# Substitutions in a nanobody designed against Shewanella FliT

The target was the flagellar protein FliT from Shewanella.

Target sequence: MQHAEDARQLRQQISTLLKEMELAVANGQWQRIRALDKRMVQLLNVCNTPELQGLQQQLQPIIARQYRQLLGKIDTAKSELESKMRQHVSDKEGLEAYQASVDGRLW

Starting nanobody: QVQLVESGGGLVQAGGSLRLSCAASGSDLSDYIAGWYRQAPGKQRELVAAIADAGFAVYADSVKGRFTISRDNAKNTVYLQMNSLKPGDTAVYYCNLRDVDVNSAREYWGQGTQVTVSS

This is the structural model for those sequences.
């Protein structure tokens, strides 16, 4: 009885946490995602007991799928930011070369 | 100052196995996504595997079912178990730590370890 109620509460907490993480990604709230990821680690440690092994086995594939999506979205967002930074440097280098040619030294 | 040191690379025959290790110092692995990237001559660096602090991982399609990433935060170490190696896996393998916060500048790379798979 006590373990069944604990398992229900933990399942609900984990489900809510995954939804909050999904929303934080959609809104670009990356510091919030860091806090939510830490909370997931804490909840998973609570689930890692002999009494809750059944809950852990049921939730593992669900959490794994959501984390796979999260990691993919983080990687995509990082790549987009890095690409914008490279373009900014390239534009600055091109501007400097143009200014040198206008000064008449490069004709 | 965060430092990442890879080890475990080498020459191995096709079908063989290697285990790469990445020892971190100067920072706790907690709160980082840990990853392995590889770069073959003349190619761009590509993601091989990444693992969240919560223990869930993603893999490149080319390595799924053959490679396993893991982390041991108590030893401050990230691992890549590579089984059923193919010549196409030949590359320099780099360990990476990346903040979950996309806007953070906290990202670190190791020096790389060579993996060579002979046919």
């Amino acid at each position: 009885m006590q373990h069944a109620e604990d398992a229900r509460q933990l399942r609900q907490q984990i489900s809510t946490l995954l939804k909050e993480m999904e929303l934080a990604v959609a809104n670009g709230q990356w510091q919030r995602i860091r806090a939510l990821d830490k909370r997931m680690v804490q909840l998973l440690n609570v689930c890692n007991t002999p009494e809750l092994q059944g809950l852990q086995q049921q939730l593992q594939p669900i959490i794994a799928r959501q984390y796979r999506q999260l990691l993919g979205k983080i990687d995509t967002a990082k790549s987009e930011l890095e690409s914008k930074m490279r373009q900014h440097v390239s534009d600055k280098e091109g501007l400097e070369a143009y200014q040198a040619s206008v000064d008449g030294r490069l004709w | 100052q965060v430092q990442l040191v890879e080890s475990g690379g080498g020459l191995v025959q096709a079908g063989g196995s290697l285990r790469l290790s990445c020892a971190a110092s100067g920072s706790d692995l907690s709160d980082y996504i840990a990853g392995w990237y590889r770069q073959a001559p003349g190619k761009q660096r590509e993601l091989v595997a990444a693992i969240a602090d919560a223990g869930f991982a993603v893999y490149a399609d080319s390595v799924k079912g053959r490679f396993t990433i893991s982390r041991d935060n108590a030893k401050n170490t990230v691992y890549l178990q590579m089984n059923s190696l193919k010549p196409g896996d030949t590359a320099v393998y780099y360990c990476n730590l990346r903040d979950v916060d996309v806007n953070s500048a906290r990202e670190y790379w190791g020096q790389g370890t060579q993996v060579t798979v002979s046919s």

Every structure and every effect on binding described here was predicted by computation, not measured.

## Round 1: D99→Q

The substitution D99→Q (numbered sequentially along the chain) put a neutral amide in the nanobody's CDR3, where the aspartate had formed a salt bridge with target R34. With D99→Q, the predicted affinity for FliT fell sharply. The variant could not be placed reliably on the target, so the lost charge pair was a plausible cause but only an inference. The starting design remained the running best.

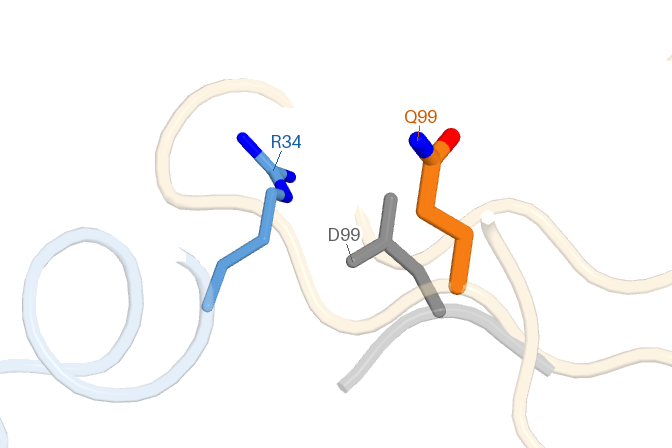
D99→Q laid onto the earlier design's pose, with the old side chain in gray, the new one in orange and target R34 in blue. These views use one predicted model apiece and draw its polar contacts as dashes; the text goes by what most predictions agree on, which may be fewer bonds.

## Round 2: D101→L

Further along CDR3, D101 lay against target W30 and made its own salt bridge to R34. In simulations of the complex, the D101→L variant bound far less favorably than the running best. No trustworthy binding geometry emerged. Leucine can suit a tryptophan neighbor, but apparently that did not compensate for removing the carboxylate beside the arginine.

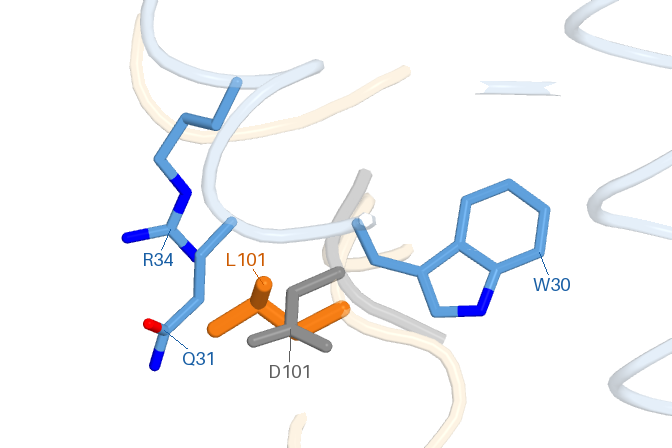
D101→L with target W30, Q31 and R34.

## Round 3: D53→P

In the binder's CDR2, D53 rested against target V41. With D53→P in place, FliT was predicted to be engaged much worse than by the running best. The arrangement of the complex was left uncertain. Proline removes a backbone NH and restricts the chain's torsions, so it may have distorted the loop, although loss of the aspartate itself could also have mattered.

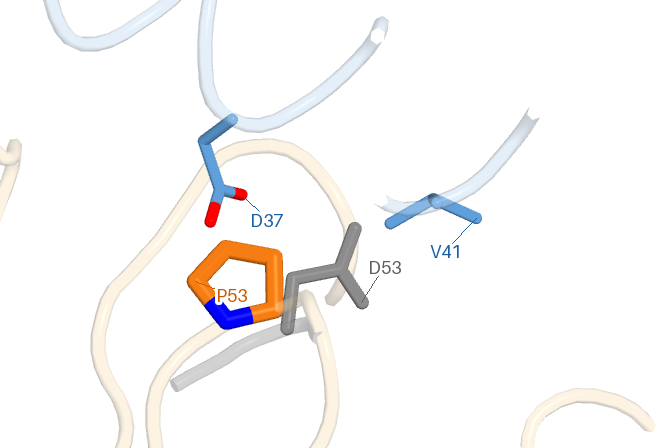
D53→P near target D37 and V41.

## Round 4: D99→Y

This round put tyrosine in place of binder D99, the salt-bridge partner of target R34. The D99→Y variant was computed to bind far worse than the running best, and it settled into no clear orientation. An aromatic ring can stack against arginine, but here it seemed a poor replacement for a negative charge.

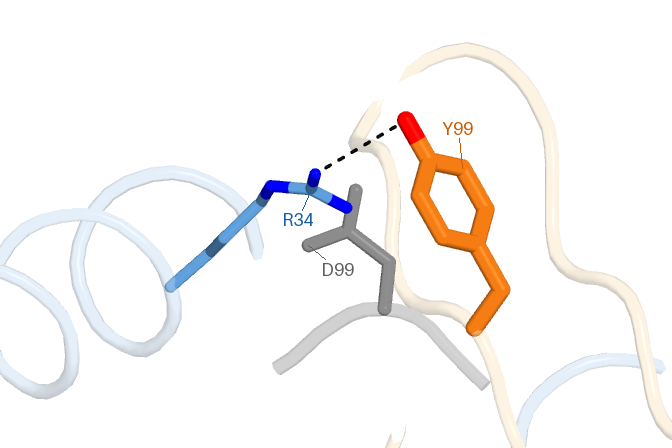
D99→Y beside target R34.

## Round 5: F56→S

The ring of F56 in CDR2 covered a largely nonpolar patch formed by target L44, Q60, I63, A64 and Y67. When F56→S was introduced into the running best, predicted binding declined steeply. There was no dependable model of the new contacts. Serine is small and polar, so it probably left uncovered the surface that phenylalanine had shielded from water.

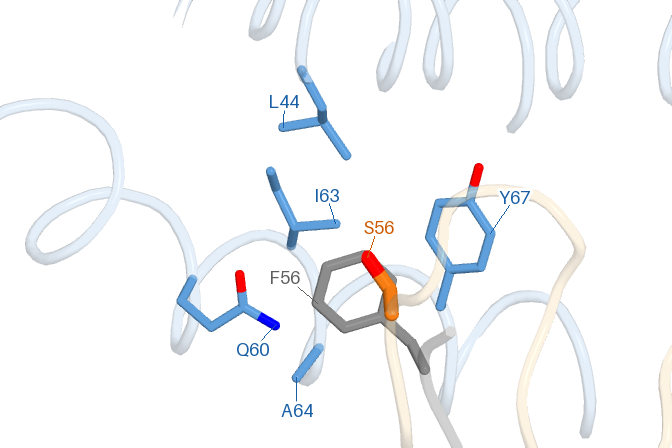
F56→S among target L44, Q60, I63, A64 and Y67.

## Round 6: D53→I

Here a branched hydrocarbon replaced binder D53, which touched target V41. With D53→I, the nanobody's expected binding ranked far below that of the running best, and its position on FliT was poorly defined. Isoleucine beside valine would ordinarily be a reasonable match, so the original contact did not explain the result. The aspartate may have mattered more for the loop's shape than for packing.

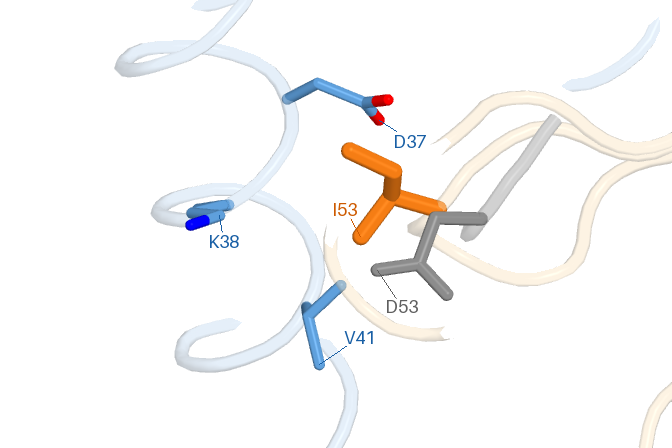
D53→I with target D37, K38 and V41.

## Round 7: D99→W

The substitution D99→W set a bulky indole where the binder's carboxylate had paired with target R34. With it, computed affinity dropped far below that of the running best. No convincing complex was obtained. Tryptophan differs in size and shape from glutamine and tyrosine but is equally uncharged, which pointed to the missing salt bridge as the shared problem.

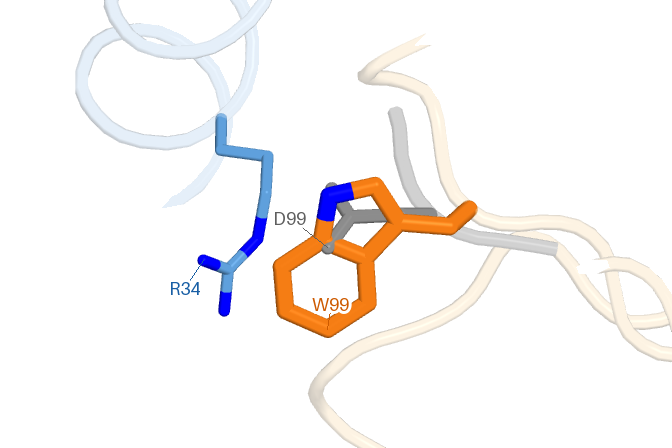
D99→W beside target R34.

## Round 8: A54→N

The small CDR2 residue A54 sat against target Y67. In the simulated complex, the A54→N variant bound much less favorably than the running best, which was still the starting design. Its contacts could not be assigned with confidence. Asparagine is larger and needs hydrogen-bond partners, so either crowding or burial of a polar group could have been responsible.

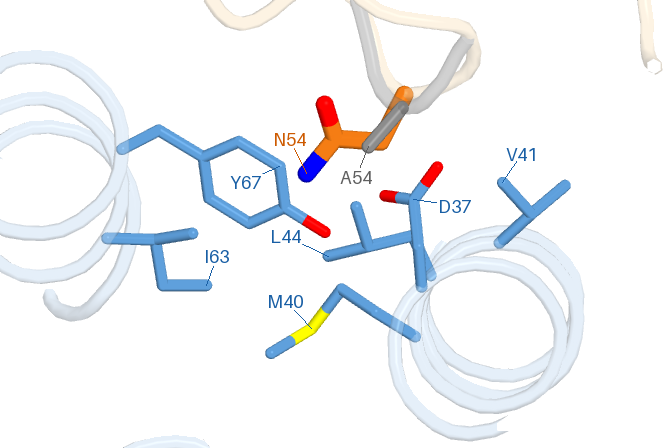
A54→N laid onto the earlier design's pose, with target D37, M40, V41, L44, I63 and Y67.

## Round 9: V58→I

Binder V58, in CDR2, leaned on target R68 and L71. With V58→I in place, the target was predicted to be engaged better, and this variant became the running best. Isoleucine kept the same partners. Its extra carbon probably filled the space against L71 and the aliphatic stem of R68 more completely, without introducing any polar group to satisfy.

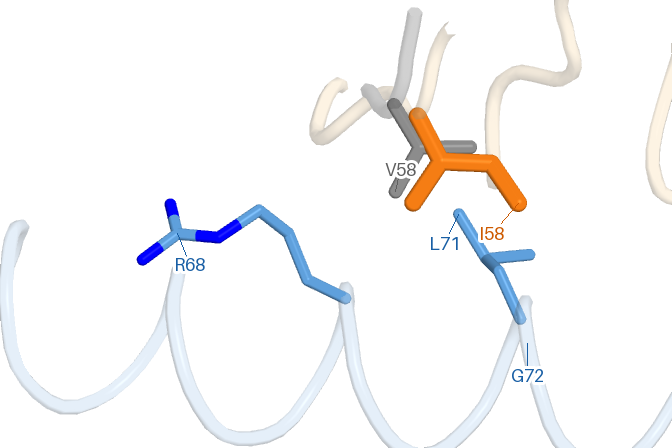
V58→I with target R68, L71 and G72.

## Round 10: D99→Q

On the design now carrying I58, glutamine replaced binder D99, which still paired with target R34. The D99→Q variant was modelled as binding far worse than the running best.

Q99 only grazed R34, and the nanobody shifted. Binder D31 picked up a salt bridge to R34, I58 moved from target L71 to Y67, and binder K64 approached the similarly charged target R68. Binder I33 also parted from target I74, as did binder A54 from Y67. The replacement salt bridge apparently could not offset the disturbed fit.

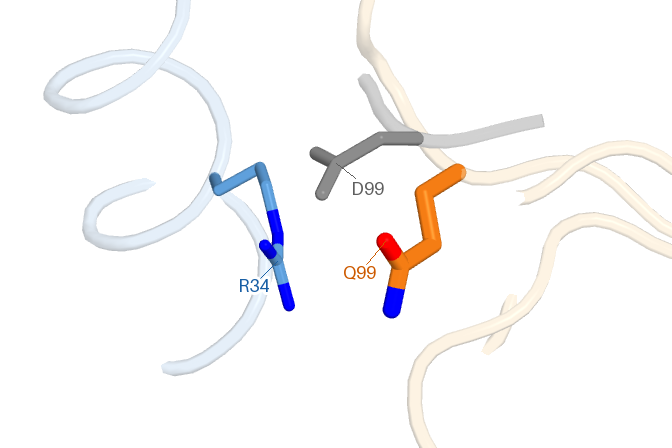
D99→Q beside target R34.

## Round 11: A52→W

In the running best, A52 of CDR2 was tucked against target Y67 and L71. When A52→W was introduced, predicted binding declined, and the alanine was kept.

The indole retained those partners and also reached target I33, D37, L70 and I74, while binder A54 gained contact with target M40. However, binder I33 lost target I74, binder D101 lost its salt bridge to R34, and binder S104 lost its backbone hydrogen bond to target K78. Binder D53 also came close to the acidic D37. Making room for the ring seemed to cost more elsewhere than its packing returned.

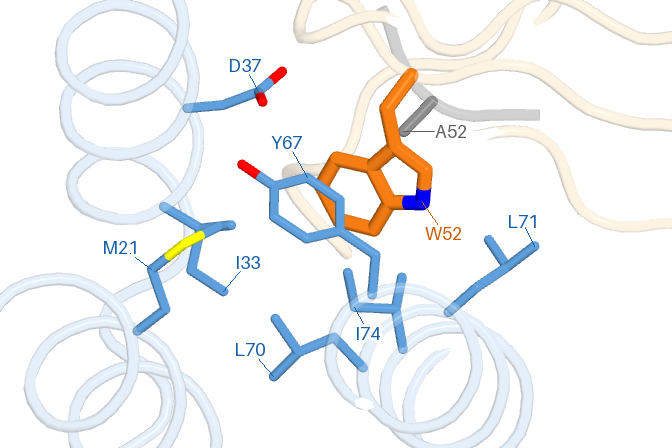
A52→W among target M21, I33, D37, Y67, L70, L71 and I74.

## Round 12: D53→A

This substitution trimmed binder D53, the neighbor of target V41, to a methyl side chain. With D53→A, the design ranked below the running best in predicted binding. Alanine made only glancing contact with target D37 and V41. The penalty was milder than those for proline and isoleucine on the starting design, suggesting that a small residue disturbed the loop less but still lacked something aspartate supplied.

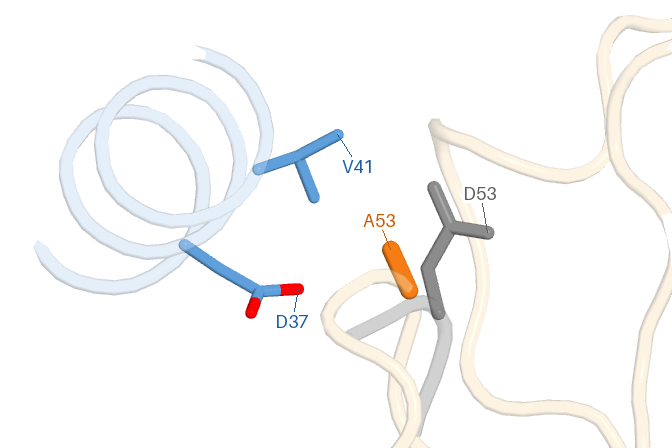
D53→A near target D37 and V41.

## Round 13: I58→L

Binder I58, in contact with target R68 and L71, was exchanged for its isomer. With I58→L, predicted affinity rose, and the leucine variant was carried forward as the running best.

L58 packed against L71 and no longer against R68, so the gain did not come from reaching more residues. Leucine branches one carbon further from the backbone than valine or isoleucine, and that shape may have met L71 more comfortably.

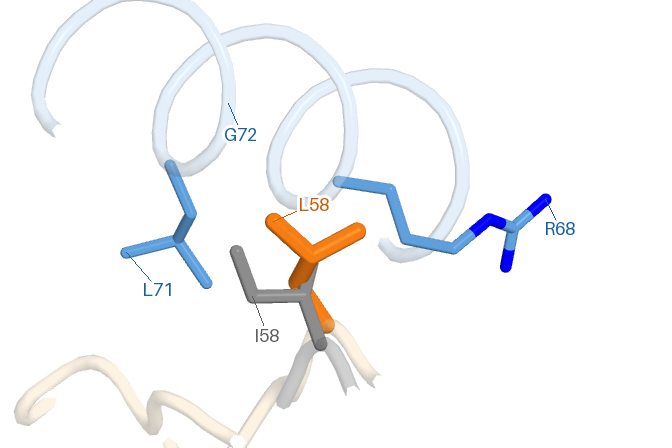
I58→L with target R68, L71 and G72.

## Round 14: D53→W

On the L58 design, tryptophan replaced binder D53 at its contact with target V41. In simulations, the D53→W variant bound far less favorably than the running best.

The ring lay against target I33, R34 and D37 instead, and the nanobody moved. Binder A54 now met V41, and L58 reached target A64 and Y67. Binder I33 lost target I74, while framework Y37 lost a hydrogen bond to target D75 and framework L47 lost its packing there. The bulky side chain probably levered the binder away from its earlier seat.

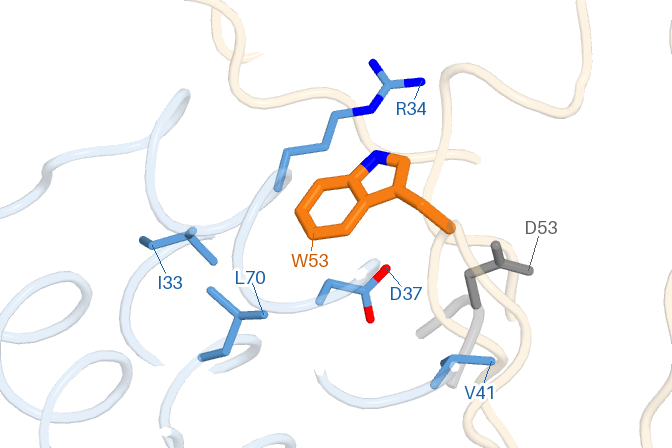
D53→W among target I33, R34, D37, V41 and L70.

## Round 15: F56→Y

This round added a hydroxyl to binder F56, the ring spanning target L44, Q60, I63, A64 and Y67. With F56→Y in place, FliT was predicted to be engaged about as well as by the running best, which retained phenylalanine. Tyrosine preserved these contacts except that with L44. Taken with the serine result, this suggested that the patch needed a large ring and gained nothing overall from the hydroxyl.

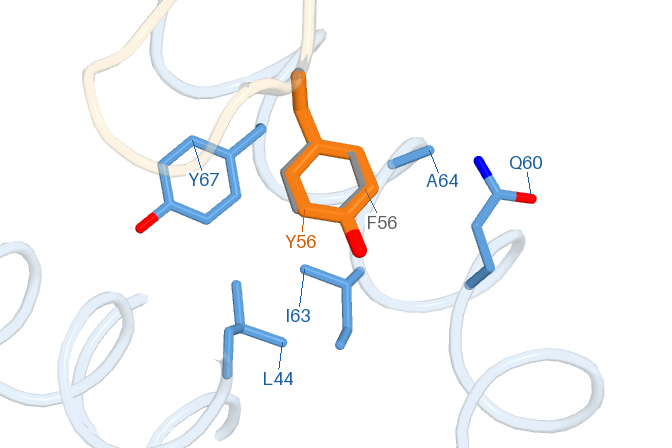
F56→Y among target L44, Q60, I63, A64 and Y67.

## Round 16: V102→A

In CDR3, V102 nestled among target W30, I74, A77, K78 and L81, with a backbone hydrogen bond to K78. The V102→A variant was predicted to bind much worse than the running best, and no reliable placement was found for it. Alanine could in principle make the same backbone bond, so the likelier loss was the pair of methyl groups that filled this hydrophobic pocket.

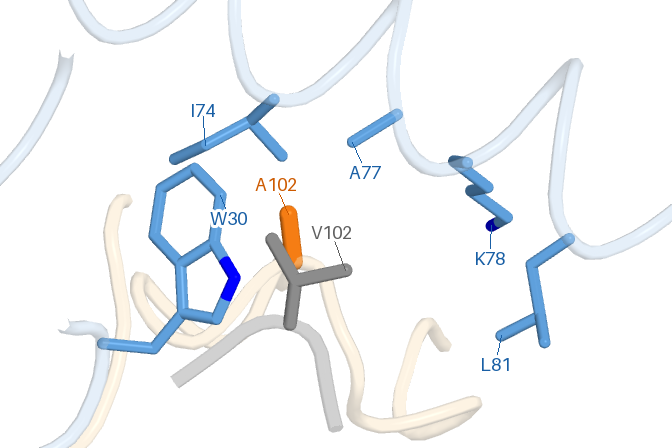
V102→A among target W30, I74, A77, K78 and L81.

## Round 17: D99→P

Proline next took the place of binder D99, opposite its salt-bridge partner, target R34. When D99→P was introduced into the running best, computed binding declined severely.

P99 merely brushed target I74 in a shifted complex. Salt bridges appeared from binder D31 to R34 and from binder E107 to target K78, but binder I33 lost I74, and framework Y37 and L47 let go of target D75. Loss of the charge was again the likely cause, perhaps compounded by a constrained backbone.

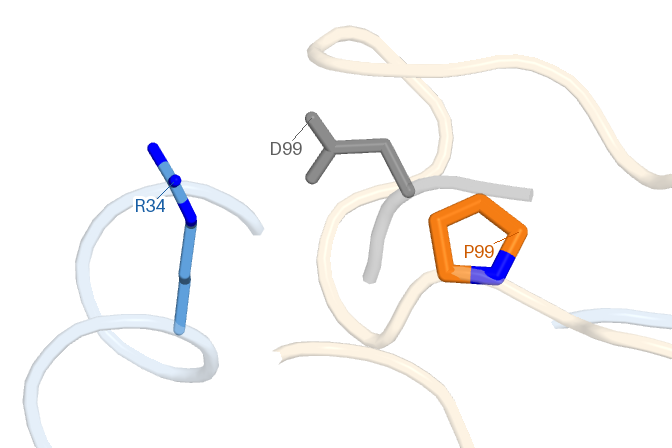
D99→P with target R34.

## Round 18: D99→Y

Tyrosine was tried at binder position 99 in the L58 background, again removing the aspartate that paired with target R34. With D99→Y, expected binding ranked far below that of the running best. As in round 4, the complex had no well-defined geometry. Leucine at position 58 apparently had not made this salt bridge dispensable.

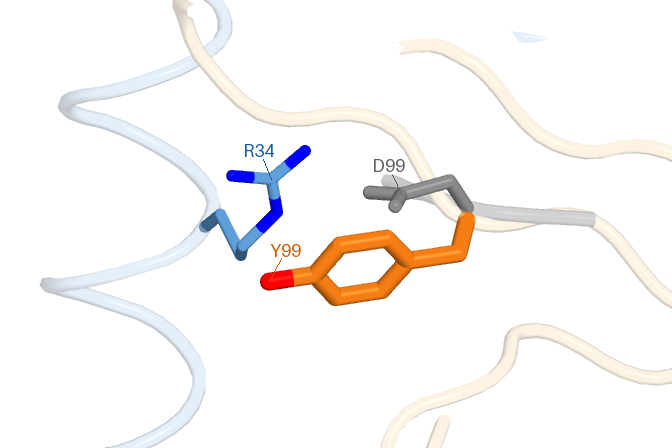
D99→Y laid onto the earlier design's pose, with target R34.

## The best design and what FliT wants from a binder

The best design differed from the start only by V58→L, reached by way of isoleucine. It was predicted to bind far better than the starting nanobody, and its interface was modelled with confidence.

Final sequence: QVQLVESGGGLVQAGGSLRLSCAASGSDLSDYIAGWYRQAPGKQRELVAAIADAGFALYADSVKGRFTISRDNAKNTVYLQMNSLKPGDTAVYYCNLRDVDVNSAREYWGQGTQVTVSS

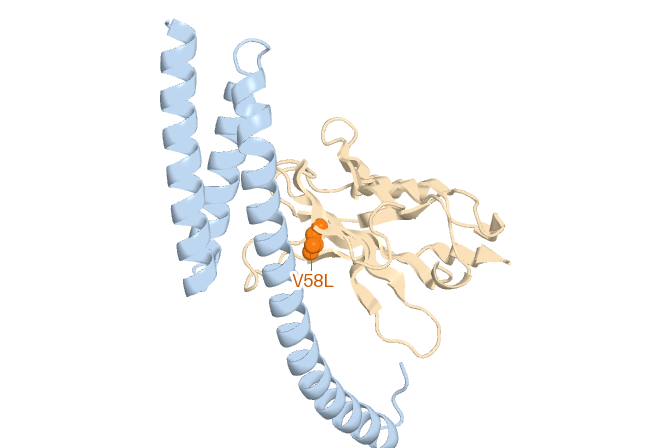
The whole final complex, with FliT in pale blue, the nanobody in pale orange and the V58→L side chain as orange spheres.

The predictions favored a binder that laid well-fitted hydrophobic side chains against FliT's helices. That meant phenylalanine or tyrosine at position 56 for the patch around target I63 and Y67, leucine at 58 against target L71, and valine at 102 in the pocket beside target W30. They also favored aspartates at both 99 and 101, facing target R34. Further support in the final model came from binder I33 on target L71 and I74, binder Y37, L47 and R98 at target D75, and binder R45 paired with target E82, although none of these was varied.

In CDR2, the predictions preferred alanine at 52 and 54 and aspartate at 53, the last for reasons its contacts left unclear. They argued against neutralizing the partners of R34, shrinking the side chains at 56 or 102, or forcing bulk into positions 52 to 54, where new local packing tended to come at the expense of contacts elsewhere.